A tyrosine lies on the face of a beta sheet, with a leucine and a valine nearby and charged side chains around them. That face is our site, and it belongs to a polyketide cyclase from a Deltaproteobacteria bacterium.

Here is the target: MSFSDYHFTTHWKIQAAPEAIYRVLKDGHRYQEWWKPAYVRTEKIGEKKVRALVRALLPYTLKFTTELIREQPPRELELRSTGELEGRGLWVLTPDEGATDVHFYWDVRANKRLLRWLSFLLKPVFKRNHDWVMRQGEPLLQEEVRRRGG

And here is the starting design, a minibinder of 93 residues: STATVTVEVNGRTFTYTVDLDDPDLSFVILTITVDGKEYTVYLRYIRDEDRFEYLPVPYKGVKVSVNANGDIEYRDSNGKIIMVVSVRIDDDQ

Predicted complex (target, then binder):
């Protein structure tokens, strides 16, 4: 049952204050506007809920819903994911002189049938796709923060 | 199954019990106030390995290290320990 458990850590360095970055990361329904091509569609479906369709380098998509369950601006955003990715995400923003260290911790189970069924064979594929999505996100976040007023 | 998180501050000890059977458990986030200043401790439960991972978050003027016992030590700029955090997975739950 734990074949599809994943514990990801991502570290970005963004040239902006934590408050500016926090506002972008909190607006999950707008990820389709800037976190392309990975976030294909994001739709607000509740006060703190966003439905997401994510496509990565390799040929599958992931559909999941995120809910903001803890907010400590400008430092922390914690979200719960349900759907084809189930688990928790935690954004932690730490100022470092004129920049911000952005950490994202993503603890999820992959519930897509193909990935779960063959998870021991597909773990490297899922990991590579996740890493690709996150590598795309750093420069895109930097640009979006600038666009919104940076 | 449970784990016990122990936080030692100024000779006082606080304990928190974590339910490891909670399927939603991923992060343990504890905010401790010491002399009017808040410190937040971030722990991550790695379920498939049955262990905790400390998530480093820097605080200005505070250095964090792990001692020989696996405890997390918070030190001020003078090197004085201001907080110690330990996590032990409890036997036989």
């Amino acid at each position: 049952m734990s074949f599809s458990d994943y514990h990801f850590t991502t570290h970005w360095k963004i040239q902006a204050a934590p408050e500016a970055i926090y506002r972008v990361l909190k607006d999950g329904h707008r990820y389709q506007e800037w976190w392309k091509p990975a976030y294909v569609r994001t739709e607000k479906i509740g006060e703190k809920k966003v439905r997401a369709l994510v496509r990565a380098l390799l040929p599958y998509t992931l559909k999941f819903t995120t809910e903001l369950i803890r907010e400590q601006p400008p430092r922390e955003l914690e979200l719960r994911s349900t759907g084809e990715l189930e688990g928790r995400g935690l954004w932690v923003l730490t100022p470092d002189e004129g920049a911000t260290d952005v950490h994202f911790y993503w603890d999820v189970r992959a519930n897509k049938r193909l990935l779960r069924w063959l998870s021991f064979l597909l773990k490297p594929v899922f990991k590579r796709n996740h890493d690709w999505v996150m590598r795309q996100g750093e420069p895109l976040l930097q640009e979006e923060v600038r666009r919104r007023g940076g | 199954s449970t784990a016990t998180v122990t936080v030692e501050v100024n000779g006082r000890t606080f304990t928190y019990t974590v339910d490891l059977d909670d399927p939603d458990l991923s992060f343990v986030i504890l905010t401790i106030t010491v002399d009017g200043k808040e410190y937040t401790v971030y722990l991550r439960y790695i379920r498939d390995e049955d262990r905790f991972e400390y998530l480093p978050v820097p605080y200005k003027g505070v250095k964090v290290s792990v001692n020989a016992n696996g405890d997390i030590e918070y030190r001020d700029s003078n090197g004085k320990i201001i907080m110690v955090v330990s996590v032990r997975i409890d036997d036989d739950q």

Every structure and binding effect we discuss is a computed estimate, still awaiting a test at the bench.

At the outset, binder Phe27 and Leu55 lie against that tyrosine, target Tyr105. Binder Tyr42 covers target Leu90 and Val92, and binder Arg44 pairs with target Asp107. Each mutant is made from the best design so far, which we call the parent sequence.

We begin with T31N+R44E. Binder Thr31 only grazes target Arg70, while Arg44 forms its salt bridge, lies against target His7 and Tyr105, and hydrogen-bonds to Thr9 and the Phe8 backbone. Under these edits, predicted affinity moves downward. Asn31 brushes target Arg75. Glu44 hydrogen-bonds to target His7, but loses the arginine's bonds and puts a negative charge beside Asp107, a likely cost. We keep the starting design.

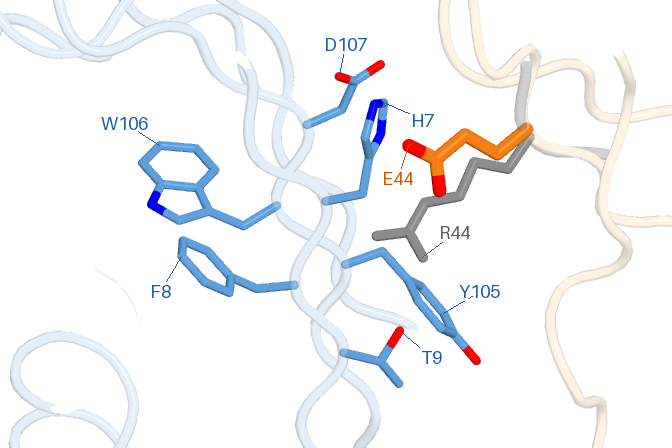
R44E beside target His7, Thr9 and Asp107, with the old side chain gray, the new one orange and target residues blue. Each close-up shows one of several predicted models, with close polar atoms joined by dashes; some don't hold up in repeat predictions, and the text doesn't count them.

Now take D50K+P56L. Binder Asp50 has no lasting contact with the target, and Pro56 just reaches target Tyr105. This mutant behaves as an improved binder in the prediction and becomes the parent sequence. Lys50 stays off the interface, while Leu56 settles against target Val92, His103 and Tyr105. Leucine offers more hydrophobic surface than proline and suits a strand better, which may explain the gain, although neither edit is tested alone.

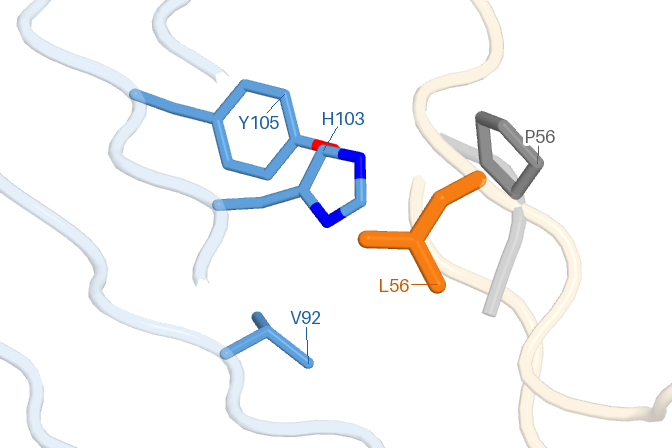
P56L with target Val92, His103 and Tyr105.

In L55S+P58E, the binder exchanges a leucine that rests on target Tyr105 and a proline that skims Arg75 and Thr94. Against the parent sequence, this mutant loses heavily on predicted affinity. Ser55 hydrogen-bonds to the tyrosine, Glu58 finds no steady partner, and binder Leu56 comes away from target Val92 and His103. A new hydrogen bond seems poor compensation for hydrophobic packing along this strand.

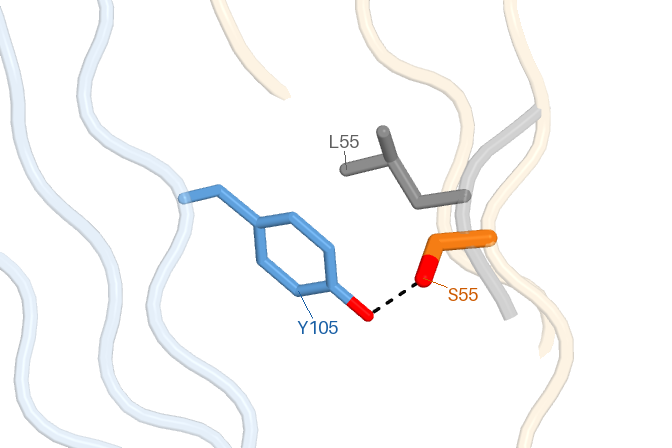
L55S next to target Tyr105.

R44L alone replaces the binder arginine that links target Phe8, Thr9 and Asp107. When you put it into the binder, computed affinity falls. Leu44 still touches target His7 and Asp107, but a hydrocarbon side chain can make neither the salt bridge nor the hydrogen bonds. Arginine's charged tip apparently matters here.

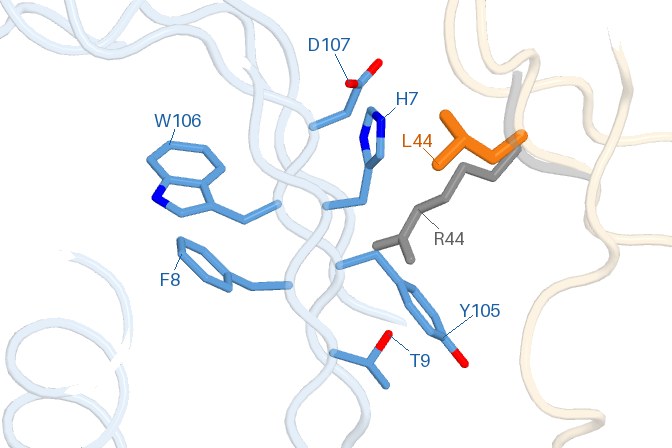
R44L among target His7, Phe8, Thr9 and Asp107.

Consider D24Q+F27N+P58D. Binder Asp24 pairs with target Arg80 and makes a backbone hydrogen bond to Arg88. Phe27 spans target Arg88, Gly89, Leu90, Tyr105 and Asp107, and Pro58 skims Arg75 and Thr94. The mutant is predicted to bind far worse. Gln24 bonds to target Arg88 but lacks the salt bridge, Asn27 keeps only Leu90 while adding a hydrogen bond to Glu78, and Asp58 hardly reaches Thr94. Losing the broad ring is a plausible cause, entangled with the other edits.

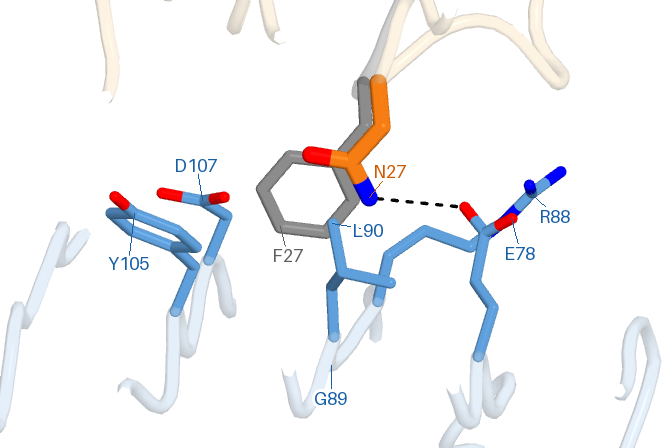
F27N with target Glu78, Arg88, Leu90 and Tyr105.

S26V+T31Y changes binder Ser26, which touches target Arg88 and hydrogen-bonds to Asp107, and Thr31, now without a steady partner. With these edits introduced, modelled affinity holds about steady, so the parent sequence stays. Val26 leans on target Arg88 and Asp107, and Tyr31 hydrogen-bonds to target Arg70 and Glu76. Exposed hydrogen bonds may gain little because they replace bonds to water.

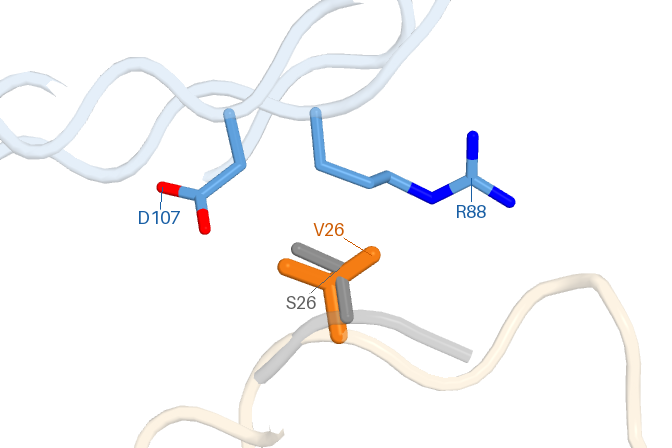
S26V beside target Arg88 and Asp107.

S26V+P58I+N67D replaces that serine again, along with binder Pro58, at the fringe of target Arg75 and Thr94, and Asn67, which is off the interface. Under these edits, predicted affinity moves upward, and all three enter the parent sequence. Val26 sits as before, Ile58 packs against target Arg75 and Thr94, and Asp67 makes no steady contact. Isoleucine, a good strand former, may help by filling space, though we cannot separate its share.

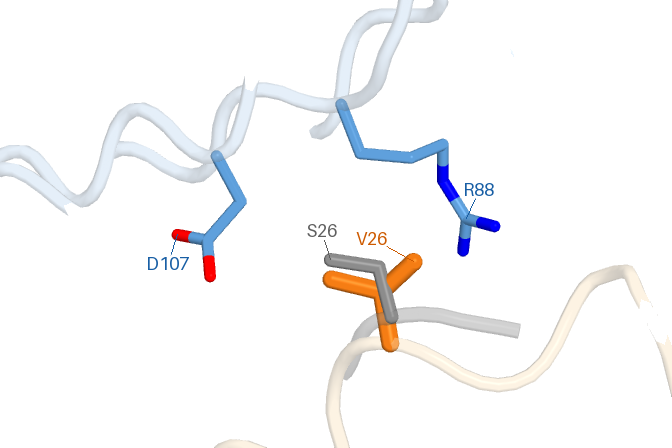
S26V in this mutant, with target Arg88 and Asp107.

Next comes E38Y+Y42F+L55W. Binder Glu38 pairs with target Arg75, Tyr42 hydrogen-bonds to target Glu76 while covering Leu90 and Val92, and Leu55 rests on target Tyr105. The mutant behaves as a severely compromised binder in the prediction. No reliable arrangement of the complex emerges, so we have no new contacts to read. Lost polar bonds and an oversized tryptophan are both possible causes.

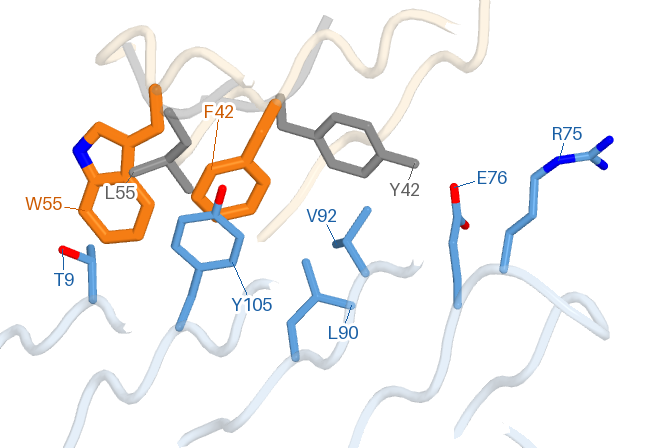
Y42F+L55W with target Glu76, Leu90, Val92 and Tyr105.

E38Q+R44E+E53H alters the binder's partners for target Arg75 and Asp107, plus Glu53, which grazes target Thr9. Against the parent sequence, it loses on computed affinity. Gln38 lets go of the target, His53 still only grazes it, and Glu44 again faces target Asp107 with a like charge. The loss of both salt bridges is a reasonable explanation.

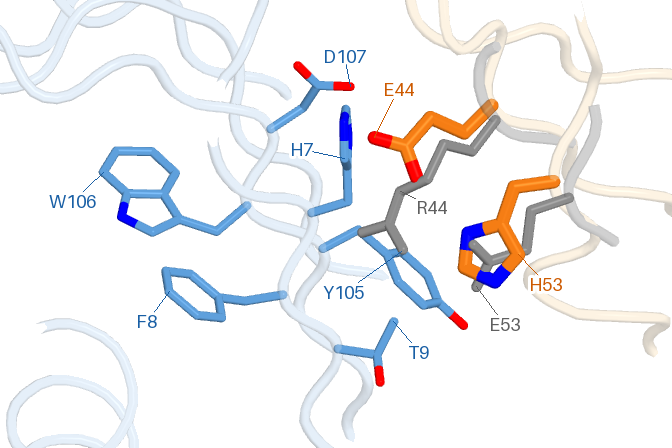
R44E+E53H near target His7, Thr9 and Asp107.

V26Y swaps the binder loop valine that leans on target Arg88 and Asp107. When you put it in, predicted affinity roughly holds, and we keep valine. Tyr26 lies against target Gly87 and Arg88, while binder Asp24 shifts its salt bridge from target Arg80 to Arg88. This loop seems able to trade one set of contacts for another.

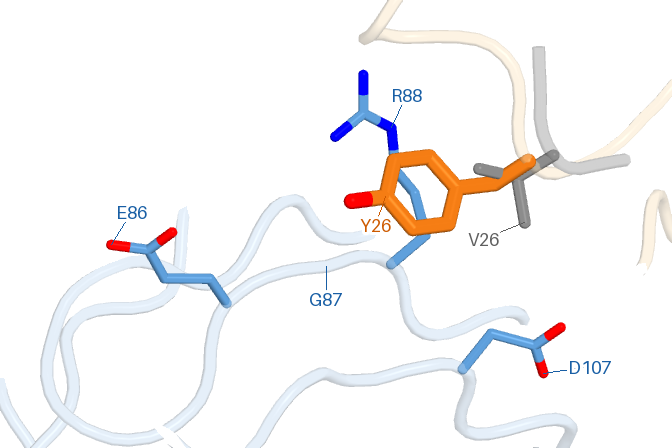
V26Y beside target Gly87, Arg88 and Asp107.

F27M changes only the binder ring that stretches from target Arg88 across Leu90 to Tyr105. This mutant is expected to bind far worse. Met27 retains target Leu90 and Tyr105 but loses Arg88, Gly89 and Asp107, and binder Asp24 loses its bonds too. Glycine leaves a low spot in a sheet, and a flat ring probably covers it better than a flexible chain does.

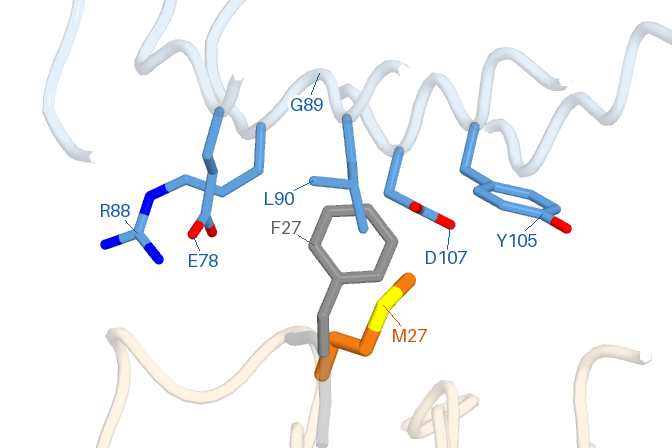
F27M over target Arg88, Gly89, Leu90 and Tyr105.

L55F puts a ring in place of the binder leucine on target Tyr105. With it introduced, modelled affinity falls sharply. Phe55 touches both target Leu90 and Tyr105, while binder Ile58 leaves target Arg75. These contacts do not explain so large a drop; perhaps leucine's shape lets the two surfaces seat better.

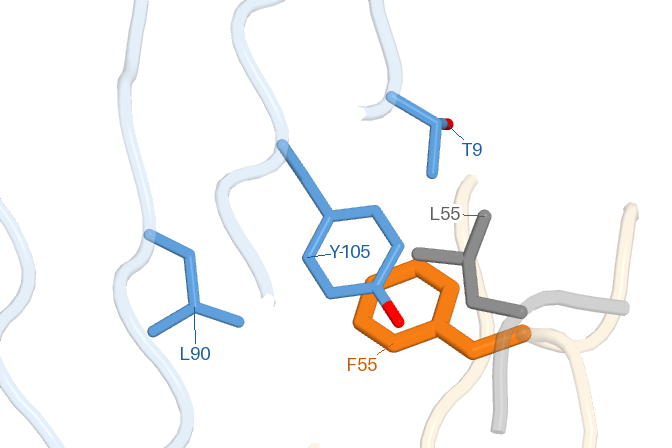
L55F with target Thr9, Leu90 and Tyr105.

In V26F+I29M+L55N, the outgoing binder residues are Val26 on target Arg88 and Asp107, Ile29 on target Leu90, and Leu55 on target Tyr105. Under these edits, predicted affinity moves steeply downward. Phe26 adds target Gly87 and Met29 adds target Arg70, but Asn55 scarcely reaches the tyrosine, and binder Phe27 loses part of its footprint. Since position 26 has tolerated a ring, I suspect position 55, without proof.

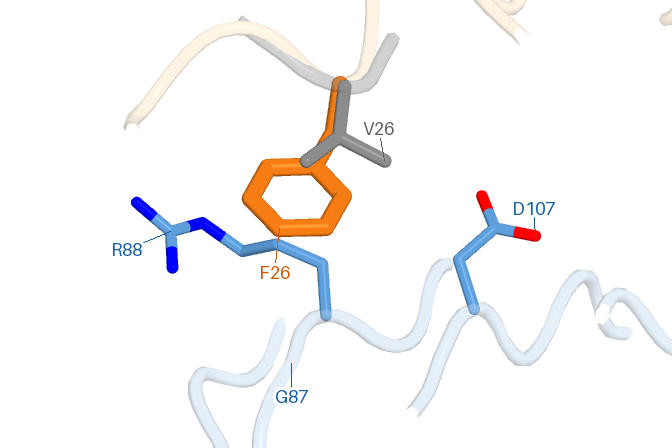
V26F beside target Gly87, Arg88 and Asp107.

K60E reverses the charge of a binder loop residue that brushes target Pro95. The mutant behaves as an improved binder in the prediction and becomes the parent sequence. Glu60 has no steady target contact, but binder Lys63 now forms a salt bridge with target Asp101 and rests on His103. The benefit therefore looks indirect, perhaps through a repositioned loop.

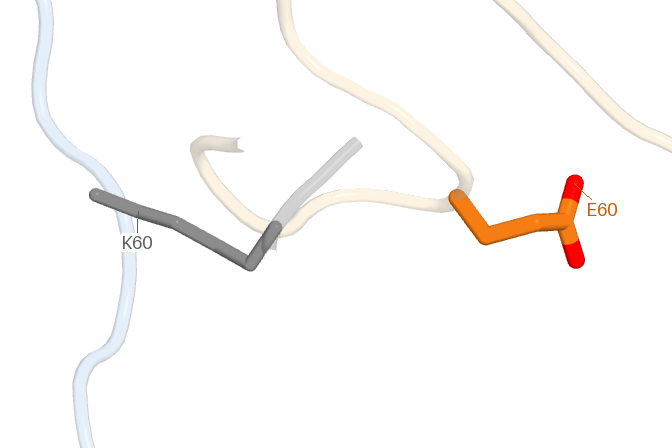
K60E, with the old binder laid onto the new pose and no target residue close enough to draw.

Now try F27L+E38Q+I46T. Binder Phe27 covers the patch around target Gly89, Glu38 at this point only skims target Arg75, and Ile46 rests on target His7. Against the parent sequence, this mutant loses badly on predicted affinity. Gln38 and Thr46 keep much the same contacts, whereas Leu27 holds only target Leu90, and binder Asp24 again loses its bonds. That resembles the methionine result and suggests the missing ring is responsible.

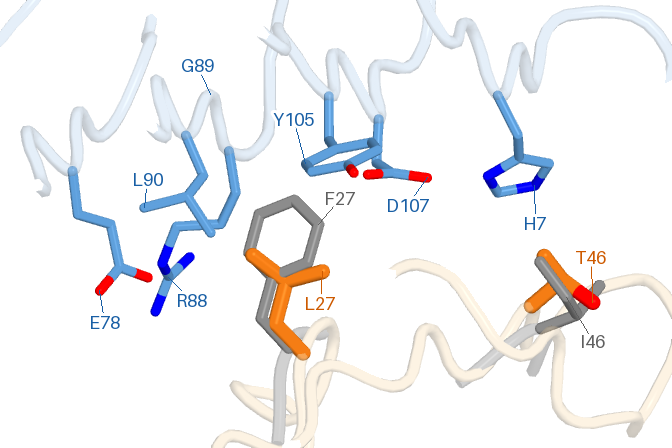
F27L+I46T with target His7, Gly89, Leu90 and Tyr105.

D24A+I58D replaces the binder aspartate paired with target Arg80 and the isoleucine lying on target Arg75 and Thr94. When you put these in, computed affinity falls. Ala24 keeps only the backbone bond to target Arg88, and Asp58 trades packing for a backbone bond to target Thr94. Binder Leu56 and Lys63 lose contacts as well, so either the missing salt bridge or a loosened strand could contribute.

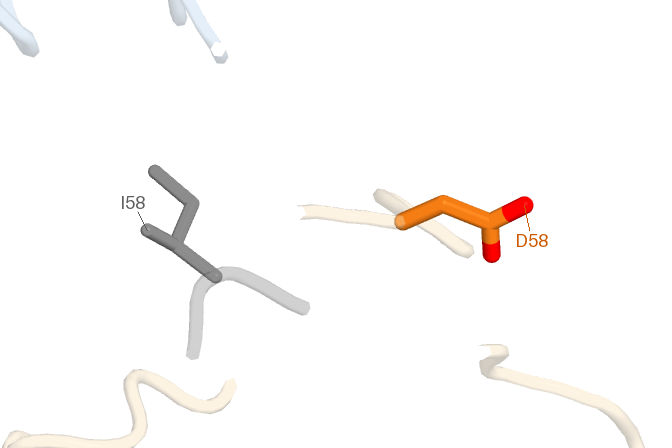
I58D, with the old binder overlaid on the new pose and no target residue near enough to show.

Y42L+R44H changes the binder tyrosine bonded to target Glu76 and the arginine bonded to target Phe8, Thr9 and Asp107. The mutant is predicted to bind far worse. Leu42 touches target Leu90 and Tyr105 but gives up Glu76 and Val92. His44 hydrogen-bonds to target Asp107 without the rest of arginine's network. Both side chains seem too short to reproduce the old polar contacts, and neither is kept.

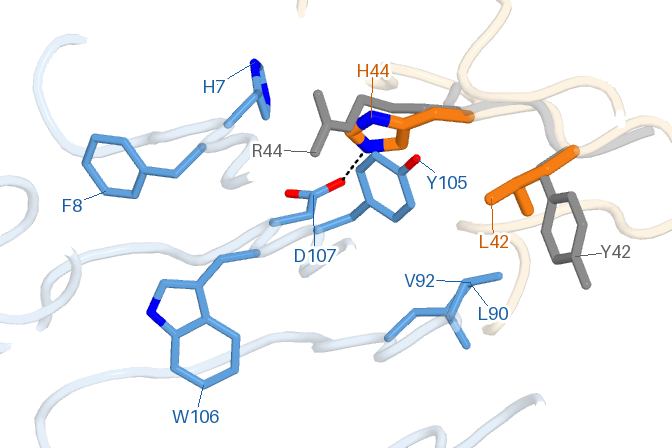
Y42L+R44H among target His7, Leu90, Val92, Tyr105 and Asp107.

The best design overall thus carries S26V+D50K+P56L+P58I+K60E+N67D. It is predicted to bind far better than the start, with a confidently modelled interface.

Here is its sequence: STATVTVEVNGRTFTYTVDLDDPDLVFVILTITVDGKEYTVYLRYIRDEKRFEYLLVIYEGVKVSVDANGDIEYRDSNGKIIMVVSVRIDDDQ

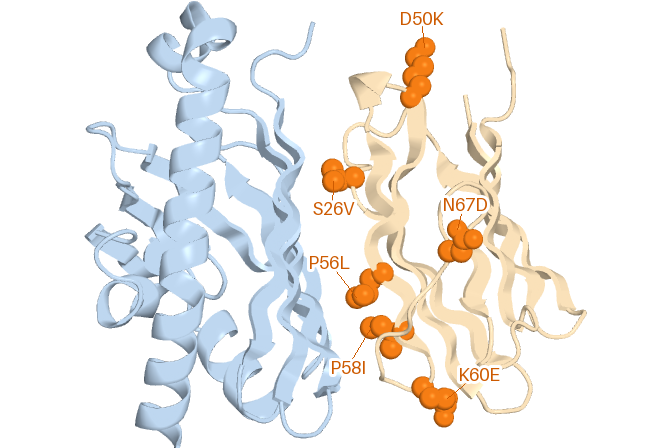
The whole final complex, with the target pale blue, the binder pale orange and side chains that differ from the start as orange spheres.

So what does this target want? The predictions favor phenylalanine at binder position 27, spread over target Gly89, Leu90 and Tyr105; arginine at 44, joining target Asp107, Thr9 and the Phe8 backbone; and leucine at 55, against target Tyr105. Single edits support each of these choices.

On evidence from combined edits, they also favor binder Tyr42 facing target Glu76, Asp24 facing target Arg80, and branched hydrophobic side chains at 56 and 58, over target Val92 and Thr94. Glutamate is preferred to lysine at binder position 60, possibly because binder Lys63 then reaches target Asp101, and position 26 accepts valine or tyrosine.

The predictions argue against an acid opposite target Asp107, against giving up the ring at binder position 27, against polar or aromatic replacements at 55 and, more tentatively, against an acid at 58. They favor keeping the central side chains as they are and building outward along the neighboring strand and loop.